# Nanobody substitutions against an EthD family reductase

The target is an EthD family reductase from Pseudomonadota, possibly a single domain of the protein. The nanobody's site consists of a helical stretch and neighbouring loops.

Target sequence: MIKVSVFYPNQADKKFDLDYYLGQHMPMVEARFGEACREASVEVGILGVAPGTTPAFIVTCHLTFDSVDAFQTAFAPHVAEIMGDIPNYTDIEPVIQIGEVRRGPLVR

Starting nanobody: QLQLVESGGGLVQAGGSMRLSCAASRNIINDVVGWHRQAPGKQRELVAKIFEDDIKYADSVKGRFTISRDNTKNTVYLQMNSLKVEDTAVYYCAAVDVEELRFYWGQGTQVTVSS

Predicted structure:
């Protein structure tokens, strides 16, 4: 199981339209990936951990897929639509990485 | 790398027309290219975008604005007709390279629509 992580660095003079992101971009992404995307989450940065610091990322998104191949297969037909929508909500260049899930979520 | 240079902005009276150009430093066949605008005190918004034969317009400009491209000149155009004072903004060209997953912005061109 893998996780695609999308990080929007917290940068001065940059903008992020959260209403568009949550109301338009993410619903489109979730519809395009369909059942291939097992989990999706979006977090808004509120604080840095160290006292008096701001968050490193203004927004983070995590998407779970069964494998890298499952992600690439689901993403390939929609790259232009998904990536091309980014300028509609931000001028921040996201940092994107794929991680292997080595320990699942703790559910209590 | 991709450089984008906008041109064609300026002052125009309401009801008038203007064409913006976005010249790219390489071919843009594999790029999603779009025009975005930012009015004073407002967030940047999509105006129009084009990828291959797919075109999308903001509702506020449908029927008045036309996006087109000339691949032989590596240039994307925005034809703006029936201009309104509300169209006053800095207009930016943006491109998303779908192979490298990178995006680029021009410096912007001012469009001012006077009543």
């Amino acid at each position: 199981m893998i996780k695609v992580s999308v990080f929007y660095p917290n940068q001065a003079d940059k903008k992020f339209d959260l209403d568009y992101y949550l109301g338009q971009h993410m619903p489109m992404v979730e519809a395009r990936f369909g059942e291939a995307c097992r989990e999706a989450s979006v977090e808004v940065g509120i604080l840095g951990v160290a006292p008096g610091t701001t968050p490193a990322f203004i927004v983070t998104c995590h998407l779970t897929f069964d494998s890298v191949d499952a992600f690439q297969t689901a993403f390939a037909p929609h790259v232009a639509e998904i990536m091309g929508d980014i300028p509609n909500y931000t001028d921040i260049e996201p940092v994107i990485q794929i991680g292997e899930v080595r320990r699942g979520p703790l559910v209590r | 790398q991709l450089q984008l240079v906008e041109s064609g902005g300026g002052l125009v009276q309401a009801g008038g027309s203007m064409r913006l150009s976005c010249a790219a430093s390489r071919n843009i066949i594999n790029d999603v290219v779009g025009w975005h605008r930012q009015a004073p005190g407002k967030q940047r918004e999509l105006v129009a975008k084009i990828f291959e034969d797919d075109i999308k317009y903001a509702d506020s400009v449908k029927g008045r604005f036309t996006i087109s491209r000339d691949n032989t000149k590596n240039t994307v155009y925005l034809q703006m007709n029936s201009l309104k004072v509300e169209d006053t903004a800095v207009y930016y060209c943006a491109a998303v390279d779908v192979e490298e997953l990178r995006f680029y912005w021009g410096q912007g061109t001012q469009v001012t629509v006077s009543s």

The helical part includes target Ala80, Met83, Gly84, Ile86 and Pro87, and the following loop carries acidic Asp91 and Glu93. Numbering is sequential along each chain, without an antibody scheme. All structures and binding outcomes here are computed predictions, not experimental measurements. Each variant is compared with the parent sequence, the best design so far.

## Phe51 to Val and Phe103 to Tyr

Where does this variant stand relative to the starting nanobody?

Prediction: Behind it. Originally, Phe51 in CDR2 touches target Ala80, while Phe103 in CDR3 lies against target Ile86 and Asp91 through Pro94. The variant cannot be placed reliably, so its contacts are unknown, and neither substitution can be blamed alone.

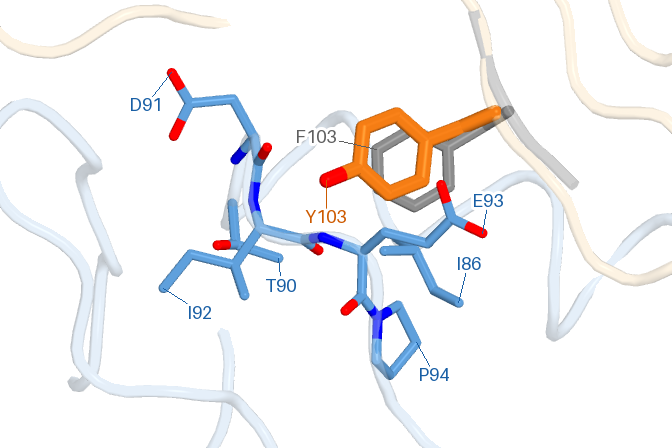
Phe103 to Tyr, overlaid on the parent's pose near target Ile86 and Glu93, with the old side chain gray, the new orange and target residues blue. Dashes in these pictures mark polar contacts in a single prediction; only those that persist from model to model count as bonds in the text.

## Ala94 to Val

Is Ala94 to Val a help, a hindrance or neither for binding?

Prediction: A large help. At the base of CDR3, alanine only grazes target Pro87, whereas valine rests against its ring. Binder Lys49 also gains a hydrogen bond to the backbone of target Gly84. The added methyl groups probably fill a nonpolar gap. This variant becomes the parent sequence.

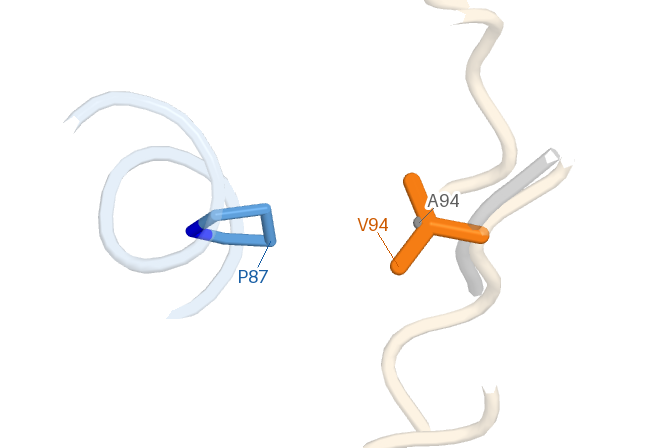
Ala94 to Val beside target Pro87.

## Phe103 to Leu

Is Phe103 to Leu likely to reinforce the interaction?

Prediction: Yes, it is likely reinforced. Leucine keeps target Ile86 and Glu93, exchanges Pro94 for Pro87, and adds a backbone hydrogen bond to Glu93, although binder Leu46 loses target Asn88. A flexible aliphatic chain may fit this surface better than a rigid ring. Leu103 is carried forward.

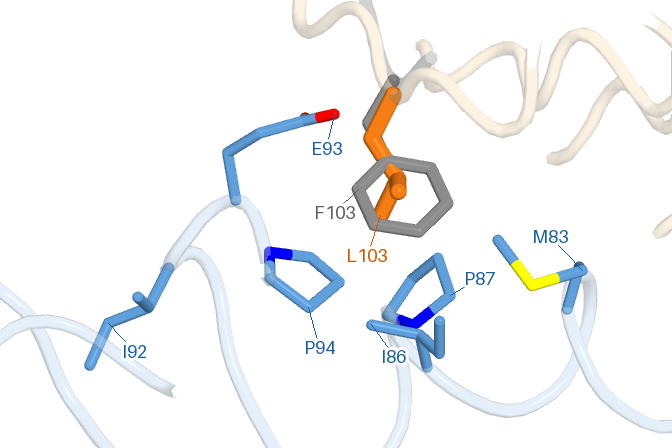
Phe103 to Leu among target Ile86, Pro87, Glu93 and Pro94.

## Val32 to Trp

How does Val32 to Trp rate for binding?

Prediction: Very harmful, most likely. Val32 in CDR1 sits against target Ala80 and Gly84, and tryptophan leaves no dependable binding arrangement. Such small target residues let the helix approach closely, probably leaving too little room for an indole.

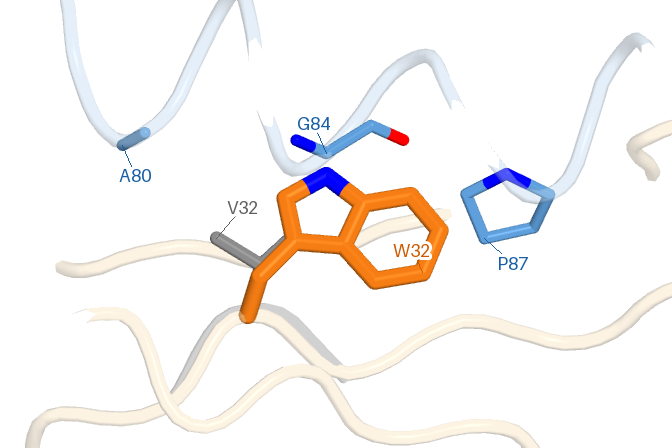
Val32 to Trp, overlaid on the parent's pose near target Ala80, Gly84 and Pro87.

## Val96 to Gln

Where does Val96 to Gln stand against the parent sequence?

Prediction: Far behind. Val96 in CDR3 contacts target Met83 and Pro87, while the glutamine variant has no convincing placement. A longer, polar side chain plausibly crowds this nonpolar patch and buries an amide without partners.

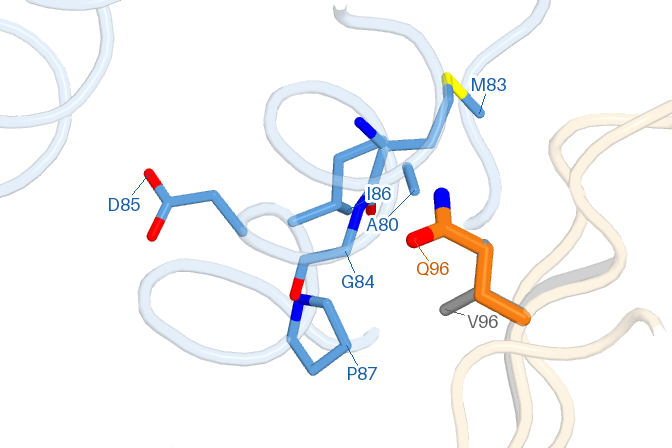
Val96 to Gln, overlaid on the parent's pose near target Met83, Gly84 and Pro87.

## Val96 to Ala and Val98 to Thr

Do these CDR3 substitutions help binding, hinder it or do neither?

Prediction: They help. Ala96 retains target Met83 but gives up Pro87. Thr98 touches target Val79 and Ala80 just as valine does, with a hydroxyl replacing a methyl group. The contacts do not explain the gain, and the credit belongs to the pair. Both enter the parent sequence.

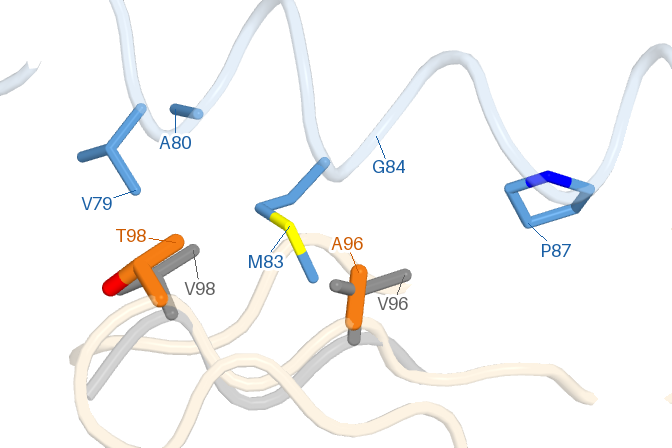
Val96 to Ala and Val98 to Thr near target Val79, Ala80, Met83 and Pro87.

## Ala96 to Gly and Leu101 to Phe

Is this pair likely to strengthen the interaction?

Prediction: No, it is likely much weakened. Gly96 nearly loses alanine's contact with target Met83. Phe101, also in CDR3, keeps leucine's contacts with target Phe75 and Met83 and adds Val79. Glycine may loosen the loop, or the ring may fit poorly; the effects cannot be separated.

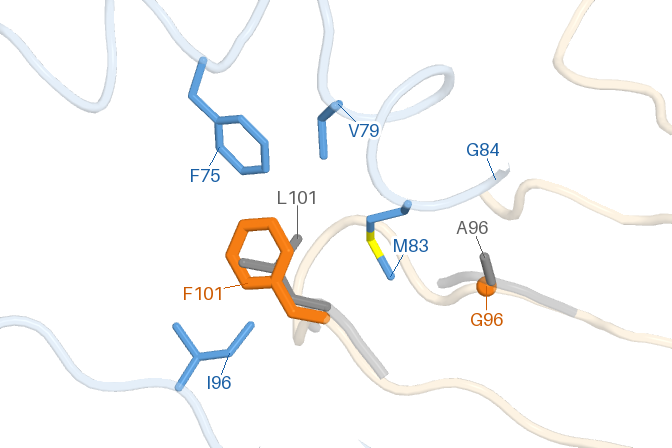
Ala96 to Gly and Leu101 to Phe near target Phe75, Val79 and Met83.

## Val94 to Pro and Leu103 to Phe

How do these substitutions rate for binding?

Prediction: Very harmful, most likely. Pro94 still meets target Pro87, but Phe103 trades that residue for Ile92 and loses its contact and backbone hydrogen bond with Glu93. Binder Arg102 gains contact with Glu93, while binder Lys49 loses its bond to target Gly84. Proline, lacking a backbone NH, may distort the strand entering CDR3, though either substitution could contribute.

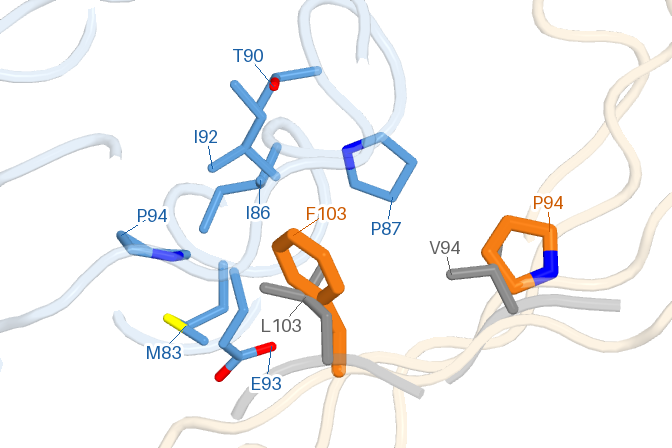
Val94 to Pro and Leu103 to Phe near target Ile86, Pro87, Ile92 and Glu93.

## Phe51 to Tyr

Where does Phe51 to Tyr stand relative to the parent sequence?

Prediction: About level. Either ring rests on target Ala80, and the hydroxyl appears to add nothing. The parent sequence keeps Phe51.

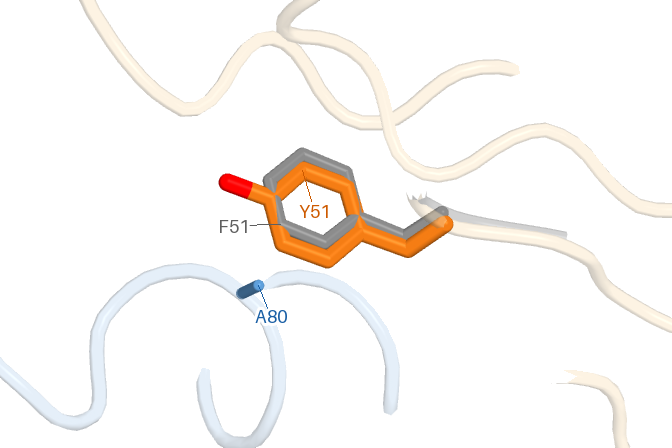
Phe51 to Tyr beside target Ala80.

## Thr98 to Val and Leu103 to Phe

What is the verdict on this pair: help, hindrance or neither?

Prediction: A large hindrance. Val98 keeps target Val79 and Ala80. Phe103 keeps leucine's current partners, target Ile86, Pro87, Glu93 and Pro94, preserves the backbone hydrogen bond and adds Met83. These contacts leave the decline unexplained: touching more residues need not mean fitting better.

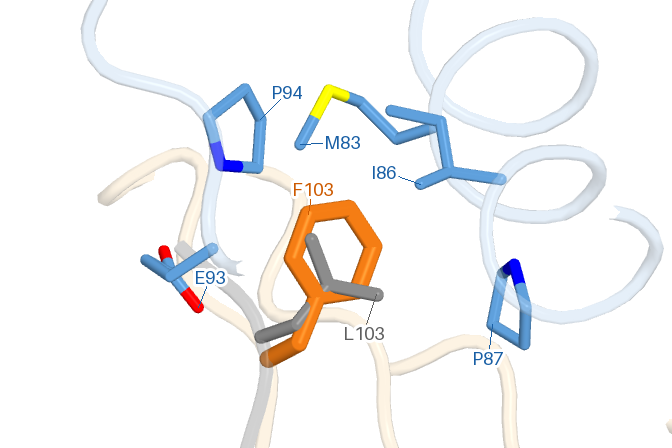
Leu103 to Phe among target Met83, Ile86, Pro87, Glu93 and Pro94.

## Ala96 to Val and Leu103 to Met

Are these substitutions likely to reinforce the interaction?

Prediction: No, it is likely left much as it is. Val96 reaches target Gly84 and Pro87 as well as Met83. Met103 retains target Ile86, Pro87 and the backbone bond to Glu93, but leans on Asp91 instead of Glu93 and Pro94. Both may be tolerated, or their effects may cancel. Neither is kept.

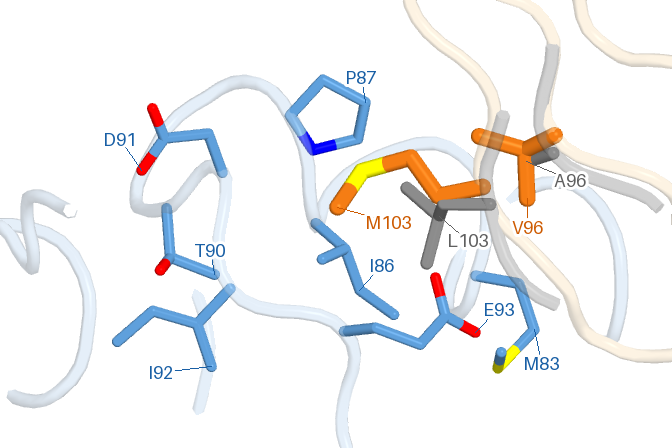
Ala96 to Val and Leu103 to Met near target Met83, Ile86, Pro87 and Asp91.

## Phe51 to Ile

How does Phe51 to Ile rate for binding?

Prediction: Harmful, most likely. Isoleucine still touches target Ala80, so no lost partner explains it. Since tyrosine is tolerated and the variant containing Val51 also falls behind, a flat ring may cover this spot better than a branched chain.

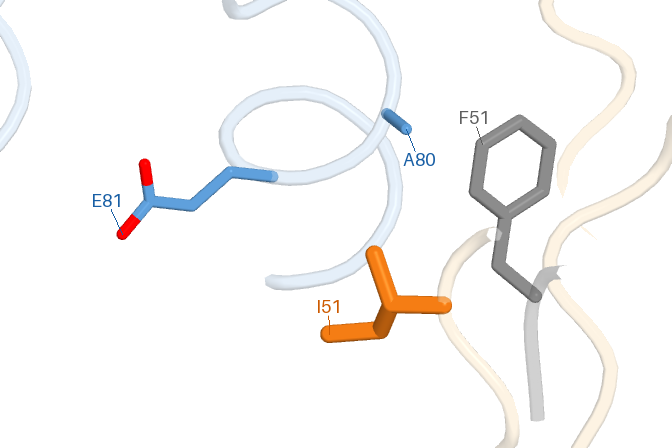
Phe51 to Ile beside target Ala80 and Glu81.

## Val32 to His

Where does Val32 to His stand against the parent sequence?

Prediction: Far behind. Valine's fit against target Ala80 and Gly84 gives way to an uncertain placement of the nanobody. As with tryptophan, a ring seems too bulky this close to the helix.

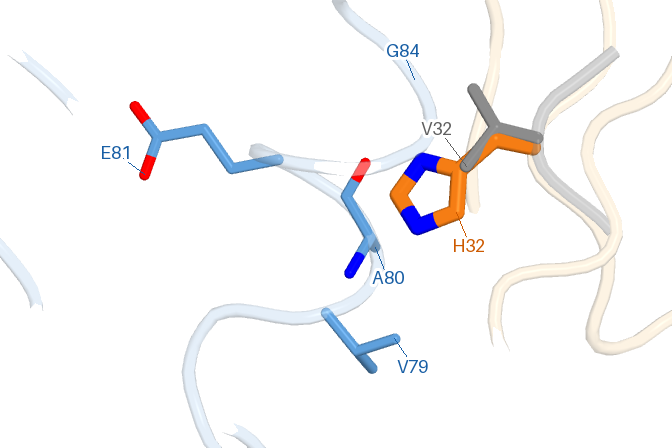
Val32 to His, overlaid on the parent's pose near target Ala80 and Gly84.

## Ala96 to Trp

Is Ala96 to Trp a help, a hindrance or neither?

Prediction: A large hindrance. Alanine tucks against target Met83, but no trustworthy complex emerges with tryptophan. The indole probably exceeds the space between CDR3 and the helix.

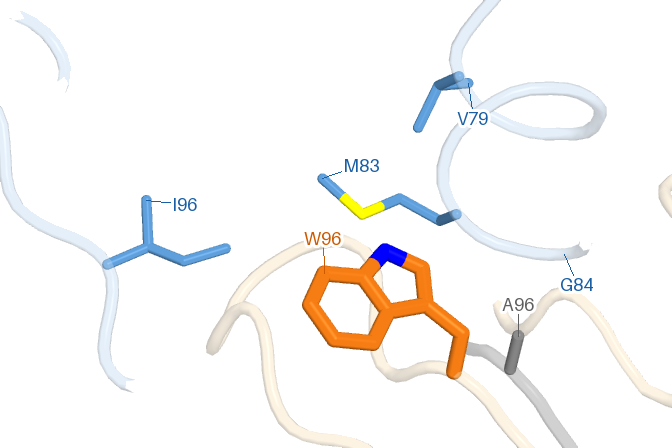
Ala96 to Trp near target Val79, Met83 and Gly84.

## Ala96 to Phe

Is Ala96 to Phe likely to reinforce the interaction?

Prediction: No, it is likely severely undermined. No reliable arrangement replaces alanine's contact with target Met83. Nonpolar phenylalanine fares poorly, as does polar glutamine, suggesting that size is the main constraint.

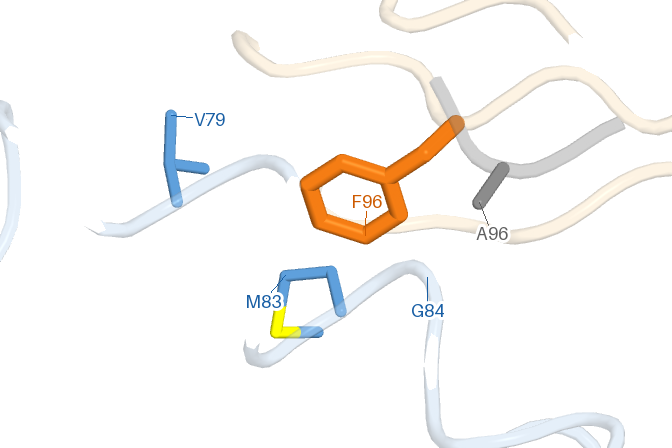
Ala96 to Phe near target Val79, Met83 and Gly84.

## Asp97 to Ser

How does Asp97 to Ser rate for binding?

Prediction: Neutral, most likely. Asp97 in CDR3 has no consistent target partner, and serine merely brushes target Met83, so the charge seems to matter little. Asp97 stays.

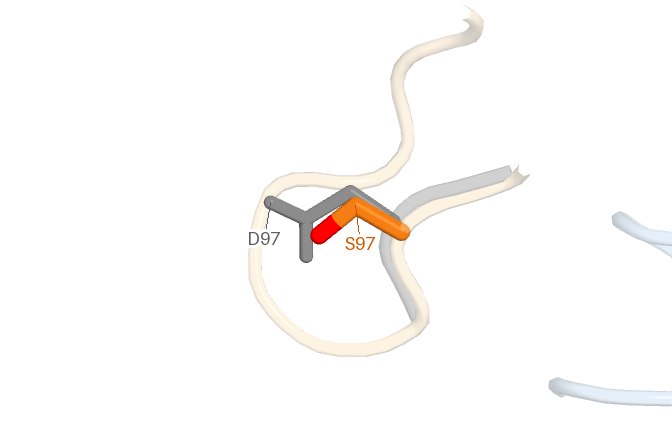
Asp97 to Ser, with no target residue close enough to draw.

## Leu103 to Phe

Where does Leu103 to Phe alone stand against the parent sequence?

Prediction: Behind it. The ring keeps target Ile86, Glu93 and Pro94, along with the backbone hydrogen bond, but exchanges Pro87 for Asp91 and Ile92. Shape, more than that bond, probably underlies leucine's advantage. The steeper declines when Phe103 accompanies Pro94 or Val98 suggest those substitutions carry costs of their own.

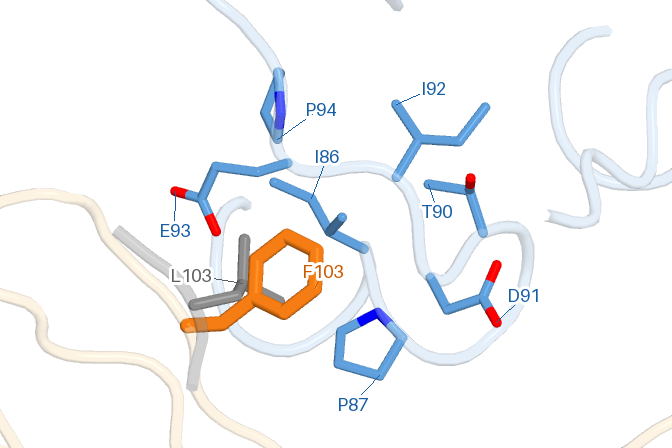
Leu103 to Phe near target Ile86, Pro87 and Thr90 through Pro94.

## What this target wants from a binder

The best design carries Ala94 to Val, Val96 to Ala, Val98 to Thr and Phe103 to Leu. It is predicted to bind far better than the starting nanobody, with a confidently modelled interface.

Final nanobody: QLQLVESGGGLVQAGGSMRLSCAASRNIINDVVGWHRQAPGKQRELVAKIFEDDIKYADSVKGRFTISRDNTKNTVYLQMNSLKVEDTAVYYCVAADTEELRLYWGQGTQVTVSS

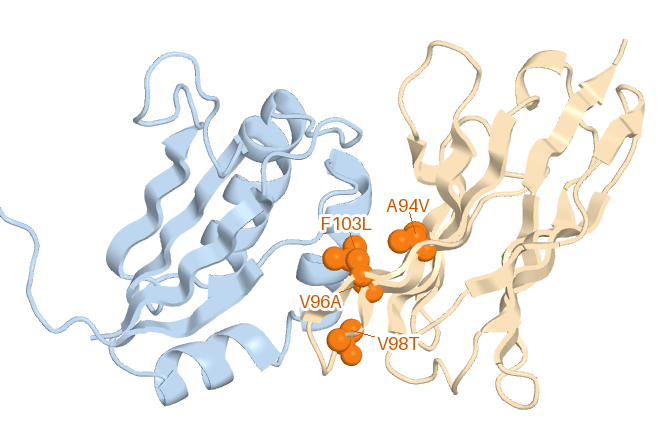
The final complex, with the target pale blue, the binder pale orange and side chains that differ from the start as orange spheres.

The predictions favor closely fitting, modest side chains in CDR3: valine at 94 against target Pro87, alanine at 96 against Met83, threonine at 98 against Val79 and Ala80, and leucine at 103 between Ile86 and the Glu93 loop. Val96 with Met103 is a comparable alternative. Around target Ala80, they favor compact valine at binder position 32 and an aromatic ring at 51.

Binder Leu101 covers target Phe75 and Met83, and binder Trp105 covers Pro87 and Asp91. Polar contacts, untested by substitution, complete the modelled interface: binder Arg44 and Arg102 form salt bridges with target Asp91 and Glu93, while binder His36 and Lys49 hydrogen-bond to target Asn88 and the Gly84 backbone, respectively.

The predictions disfavor rings at binder positions 32 and 103, anything larger than valine at 96, and branched aliphatic chains at 51. Pro94, Gly96 and Phe101 also warrant caution, although each appears only alongside another substitution.